Interviewer: What is the target?

Designer: It is the energy transducer TonB from an unclassified Roseateles, possibly just one domain of it.

Interviewer: The target sequence is MSSRDLRPLGVLCLALLLPAAQAQEAAPQFSIKDSEARTGSKFRREIATSTRVPLNLRYEQMSPQQQADLKAPYEQMGPNDEPPFPAQGLKAVVSEMIEAQKILQVQGQLRLHAQISAQGRVTSVAIMESVDRQFDAYVAGILSRTRFKPALCAGQPCSQDYLFHWQLSLTPG

The starting minibinder, 77 residues long, is MSRAERVRERILRILEEPGEEDPEFIREAVRRVKESGKGLTSEEVDELEERLEEEFEDPELVRMYFMLLYLLYIINQ

The two are predicted to dock like this:
Amino acid sequence: MSSRDLRPLGVLCLALLLPAAQAQEAAPQFSIKDSEARTGSKFRREIATSTRVPLNLRYEQMSPQQQADLKAPYEQMGPNDEPPFPAQGLKAVVSEMIEAQKILQVQGQLRLHAQISAQGRVTSVAIMESVDRQFDAYVAGILSRTRFKPALCAGQPCSQDYLFHWQLSLTPG
Amino acid sequence: MSRAERVRERILRILEEPGEEDPEFIREAVRRVKESGKGLTSEEVDELEERLEEEFEDPELVRMYFMLLYLLYIINQ
Repeated sequence: MSSRDLRPLGVLCLALLLPAAQAQEAAPQFSIKDSEARTGSKFRREIATSTRVPLNLRYEQMSPQQQADLKAPYEQMGPNDEPPFPAQGLKAVVSEMIEAQKILQVQGQLRLHAQISAQGRVTSVAIMESVDRQFDAYVAGILSRTRFKPALCAGQPCSQDYLFHWQLSLTPG
Repeated sequence: MSRAERVRERILRILEEPGEEDPEFIREAVRRVKESGKGLTSEEVDELEERLEEEFEDPELVRMYFMLLYLLYIINQ
């Protein structure tokens, strides 16, 4: 049975990053809302499908409402706090993801949390809601190689998760 | 079996044991990751992506190998 063969590559490699959490000793940071870990509601699906942030804008180019949409999955954000966001916007990430979606013919809600360092580097990616194992890994890889504007905590760069929520459908358009 | 299922199965087969139709640099990458237990670095992925685009004209085939590379990258992160 078994074997083995598949497990060594996947399982062993994913376990290594958890201990790093104790390195963060800082002023209070905003955090992800508990409700963002739950999925499946029709209301939440509509929000995820209608990514309100344009794909071609950097964070600083967004309107106050667009920035507020990016902040909505977080709580305890103060006036000088900012979420992390791809430094050049989402277009390249989404374009590559959609090409892979066409090849693999996947549907569903993908939810990834990418830990972004204070220097704007992705340090880990967690899969919170899967669509397809190979597809999830591909998108996680895209995010891992993407440069980010880091989060700001009280106006200072800080480590924080970026929430990538995407509703994938195979409808035309 | 659908086209998508064939792509998924092909990626898994290459991850388990690359064949002669797979480029030698892909065979080496898979072997190194399996032997070391360490994933590809971001720089290695960049280099292998460039070589794949030089090797193949079919964009779907190139994308399939990219998916394989990212499995080799993220699994060990």

Where does it sit?

Designer: Mainly on two target helices, one carrying I103 and L104, the other running through Q134, Y138 and R145. Binder helices 1, 3 and 4 make the contacts. All structures and binding changes here are computed, not measured in the lab. Each mutant is compared with the baseline, the best design so far.

Interviewer: Does I74L, in helix 4, make a better or a worse binder in the predictions?

Designer: A better one. The binder's isoleucine rests against target A137 and A140, while leucine touches only A137, so the contacts don't explain the gain. Leucine generally suits a helix better, which may help. I74L joins the baseline.

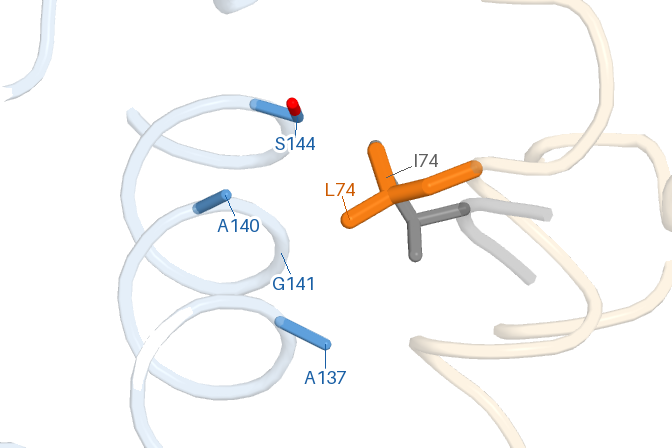
I74L beside target A137, A140, G141 and S144, with the old side chain gray, the new one orange and the target's residues blue. In every panel, a dashed line is a polar contact in that particular model; the text follows the consensus of the predictions, so the two can differ.

Interviewer: Is Y70E, also in helix 4, predicted to reduce binding?

Designer: Yes, sharply. The binder's tyrosine lies across target A137, Y138, G141, I142 and R145, and with glutamate no reliable complex emerges. This baseline may be unable to spare the ring's coverage of that largely nonpolar patch. Tyrosine stays.

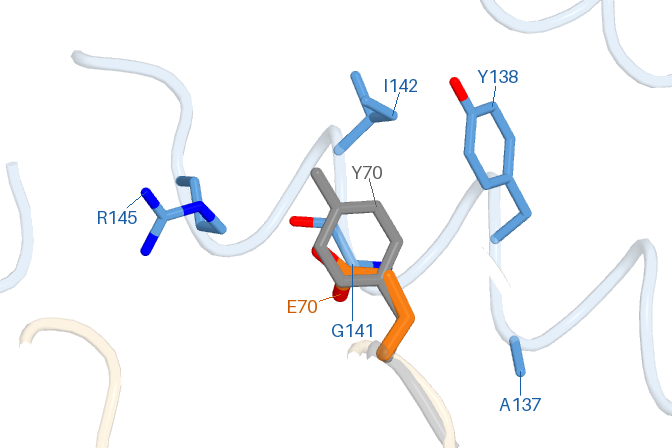
Y70E laid onto the earlier design's pose, with target A137, Y138, G141, I142 and R145.

Interviewer: Would the L74Y mutant be preferred over the baseline?

Designer: No, the baseline is predicted to bind better. Tyrosine trades leucine's contact with target A137 for A140 and G141, and hydrogen bonds to S144 and the A140 backbone. But binder I11 loses target Q134, and binder F66 loses target Y138. The larger ring may disturb the fit more than its new bonds repay, so leucine remains.

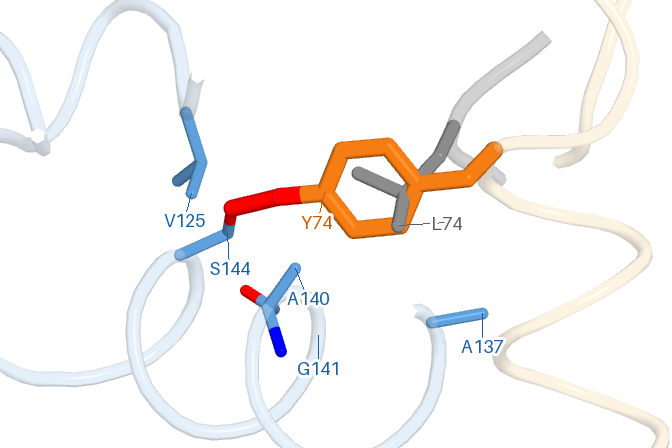
L74Y with target V125, A137, A140, G141 and S144.

Interviewer: How do the predictions judge E49Y, in helix 3?

Designer: As a far worse binder. The binder's glutamate forms a salt bridge with target R145, and the mutant has no dependable placement. Tyrosine cannot supply the negative charge that complements arginine, which is the likely problem. We keep E49.

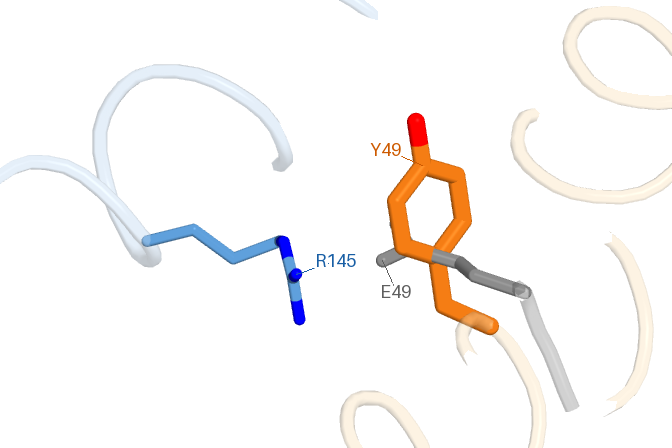
E49Y with target R145.

Interviewer: Does I11K, in helix 1, weaken the modelled binding?

Designer: Yes, greatly. The binder's isoleucine leans on target Q134, whereas the lysine mutant finds no convincing pose. A flexible, charged side chain may be a poor substitute for that compact nonpolar surface. I11 stays.

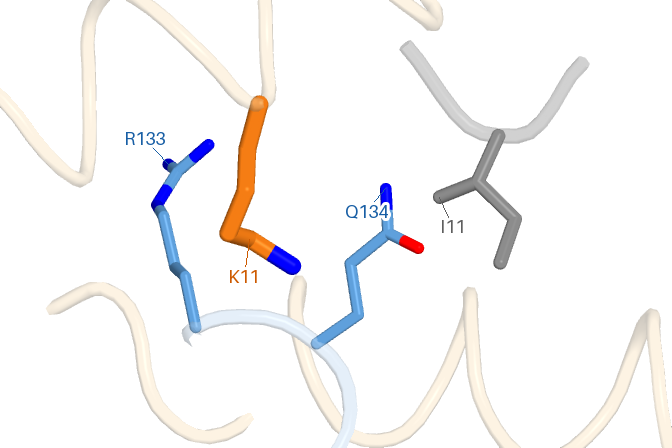
I11K laid onto the earlier design's pose, with target R133 and Q134.

Interviewer: Would M67R, in helix 4, be favored over the baseline?

Designer: No, the baseline is expected to bind far better. The binder's methionine nestles among target A100, I103, L104 and Y138. The arginine mutant cannot be placed with confidence, plausibly because it would bury a charge in this greasy pocket. Methionine is retained.

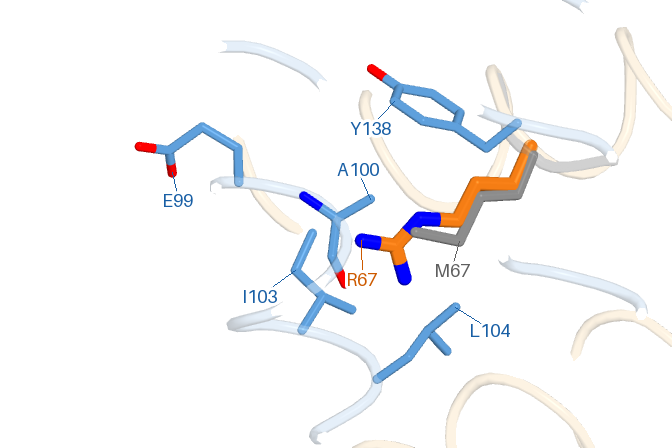
M67R laid onto the earlier design's pose, with target E99, A100, I103, L104 and Y138.

Interviewer: Is the binder computed to be better or worse with Y73H, further along that helix?

Designer: Much worse. The binder's tyrosine sits against target S144, and histidine leaves the binding pose uncertain. The smaller, more polar ring may cover this spot poorly, though so modest a contact hardly explains the size of the drop. Y73 stays.

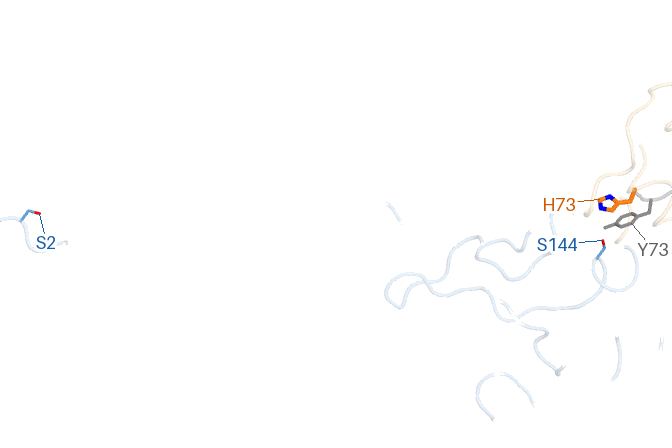
Y73H with target S2 and S144.

Interviewer: Does Y70F lower the predicted binding?

Designer: Yes, by a lot. Phenylalanine removes only the hydroxyl from the ring spanning target A137 to R145, yet no trustworthy pose results. A ring alone is apparently not enough. The hydroxyl could matter, since Y70 hydrogen bonds to target R145 in the starting design, but that bond is absent from this baseline's model, so the explanation is tentative. We keep tyrosine.

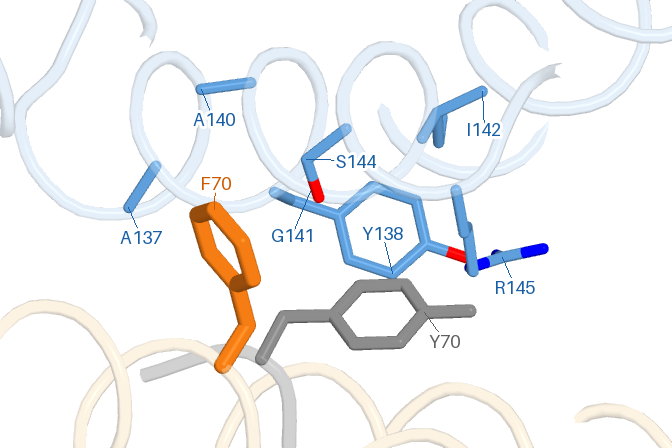
Y70F with target A137, Y138, A140, G141, I142, S144 and R145.

Interviewer: Would L12D, in helix 1, be preferred for engaging the target?

Designer: Yes, it is predicted to bind better. The binder's leucine only grazes target Q134. Aspartate hydrogen bonds to that glutamine and forms a salt bridge with target R133, so a little-used nonpolar side chain now seems to match its polar surroundings. The baseline carries L12D alongside I74L.

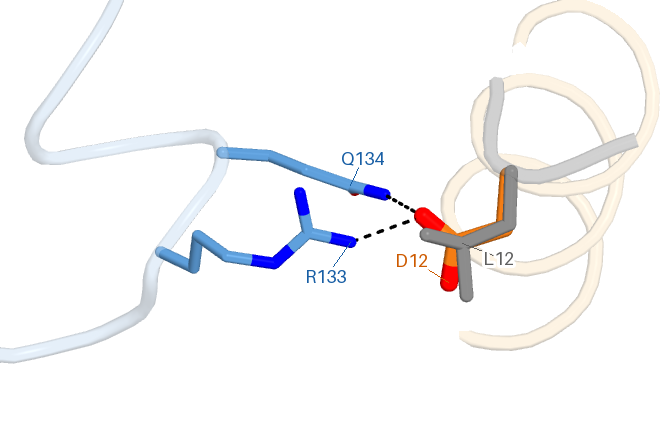
L12D with target R133 and Q134.

Interviewer: Does F66Y, in helix 4, make the modelled binder better or worse?

Designer: Neither; it stays comparable. Both rings rest on target Y138, and the added hydroxyl finds no hydrogen bond with the target. Binder V7 picks up a contact with target L104, without evident benefit. F66 remains.

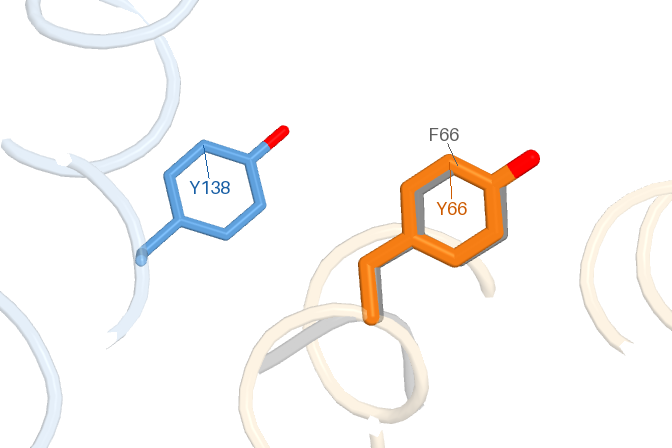
F66Y with target Y138.

Interviewer: Is R63Y, in the same helix, expected to reduce binding?

Designer: No, to increase it. In the baseline, the binder's arginine forms a salt bridge with target E96 and touches E99 and I103. Tyrosine hydrogen bonds to E96 instead, and lies against E96, E99, I103 and Y138. It seems to suit a border between acidic and nonpolar surface, offering a hydroxyl to one and a ring to the other.

Nearby, binder Y70 gains a hydrogen bond to target R145, binder Y73 reaches that arginine too, and binder L74 meets target G141, although binder M67 loses target A100. The benefit may therefore be spread along helix 4. R63Y joins the baseline.

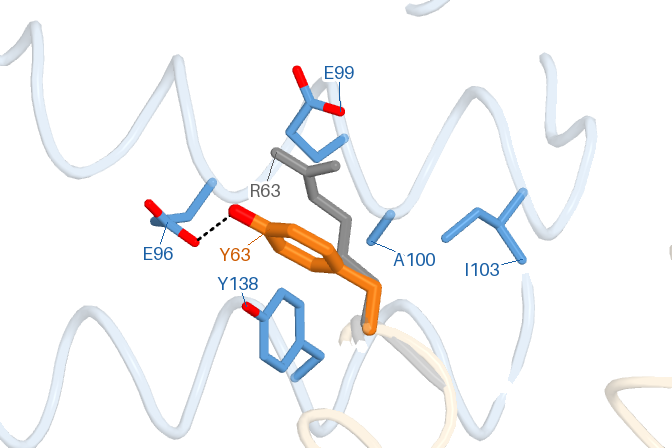
R63Y with the old binder laid onto the new pose, showing target E96, E99, A100, I103 and Y138.

Interviewer: Would A4K, in helix 1, be chosen over that baseline?

Designer: No, its predicted binding is far poorer. The binder's alanine fits against target L104 and Q105, while lysine touches L104 and V106. Binder R3 gains target I103, but binder V7 loses it, and binder R8 loses both its packing against target L104 and its hydrogen bond to that backbone. The long side chain probably keeps helix 1 from seating closely. Alanine stays.

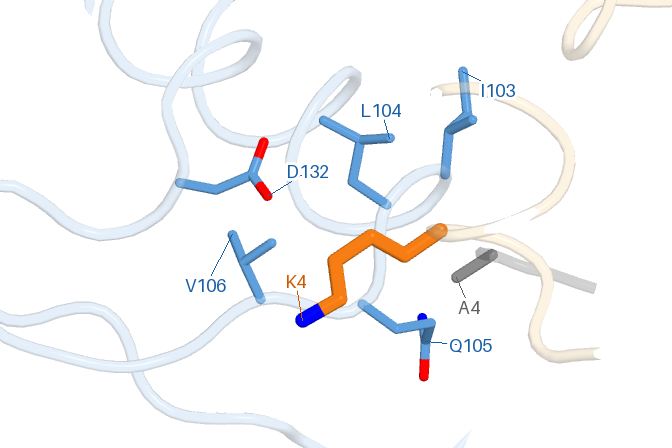
A4K with target I103, L104, Q105, V106 and D132.

Interviewer: One turn along, does V7F give a better or a worse binder in the predictions?

Designer: A far worse one. Phenylalanine touches target I103 and L104, just as valine does. Binder M67 regains target A100, and binder Y63 stops packing against target E96. The ring may be too bulky, but these small changes don't account for so large a loss. We keep V7.

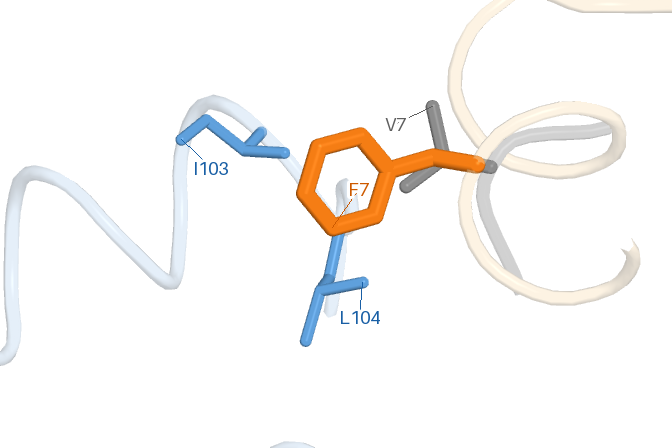
V7F with target I103 and L104.

Interviewer: Does S42Q, in helix 3, reduce the computed binding?

Designer: Yes, severely. The binder's serine hydrogen bonds to target R145 through both side chain and backbone, whereas glutamine merely rests against it. The pose shifts: binder Y63 loses its packing on target E96 and binder F66 loses target Y138, though binder M67 gains target A100. A short side chain may be what lets this part of the binder hold R145 closely. Serine stays.

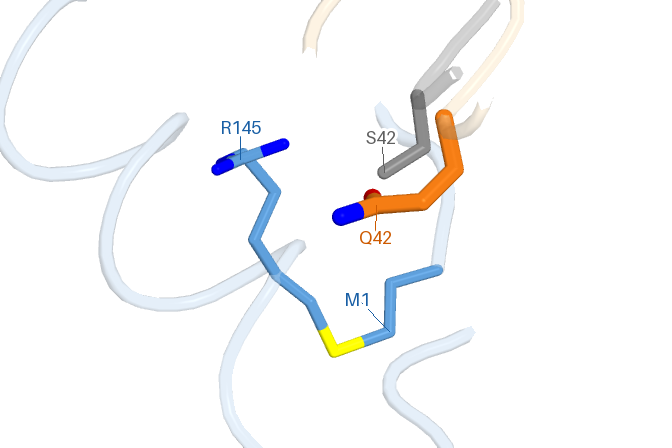
S42Q with target M1 and R145.

Interviewer: Would Y70E be preferred now, on the baseline that includes L12D and R63Y?

Designer: No; this time neither is predicted to bind better. Glutamate keeps contact with target Y138 and G141, gives up I142, and replaces tyrosine's hydrogen bond to R145 with a salt bridge. Binder S42 loses its backbone hydrogen bond to that arginine but packs against it, and binder M67 gains target A100.

The same swap was very damaging earlier. Perhaps L12D and R63Y steady the complex enough for the salt bridge to offset the missing ring, though neither can be credited alone. With no gain, tyrosine stays.

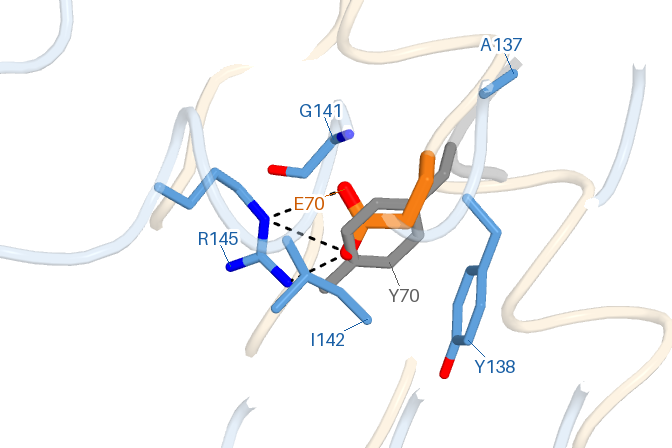
Y70E with target A137, Y138, G141, I142 and R145.

Interviewer: Which design comes out best overall?

Designer: The one carrying L12D, R63Y and I74L. It is predicted to bind far better than the start, with a confidently modelled interface. In that model, binder D12 keeps its hydrogen bond to target Q134 but not the salt bridge to R133, and binder L74 touches target F30, A137 and G141.

Its sequence is MSRAERVRERIDRILEEPGEEDPEFIREAVRRVKESGKGLTSEEVDELEERLEEEFEDPELVYMYFMLLYLLYLINQ

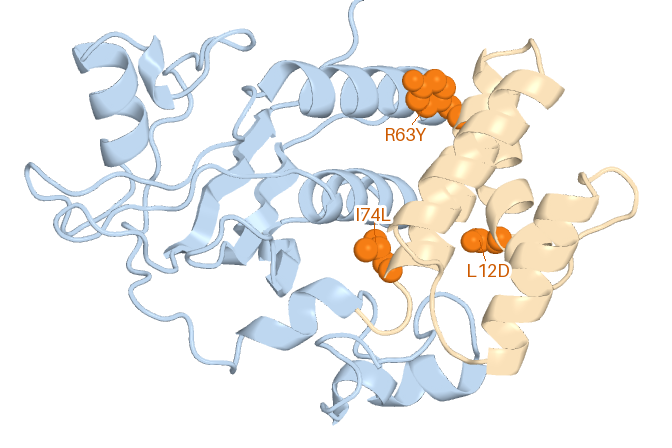
The whole final complex, with the target pale blue, the binder pale orange and the side chains that differ from the start as orange spheres.

Interviewer: So what does this target want from a binder?

Designer: Around target I103, L104 and Y138, the predictions favor close nonpolar packing: small A4 and V7 from the binder, uncharged M67, and either phenylalanine or tyrosine at 66. At the borders, they favor binder Y63 toward target E96, nonpolar I11 and acidic D12 by target Q134, and leucine at 74 over target A137. Binder R8, never swapped, ties into target D132 and the L104 backbone.

Target R145 is best met by short, polar S42 and acidic E49, supported by the untested D46, with tyrosines at 70 and 73. Glutamate at 70 is tolerated only in the improved background. The predictions argue against extra bulk at binder positions 4, 7, 42 and 74, positive charge at 11 or 67, losing the acid at 49, and even the mild-looking swaps Y70F and Y73H.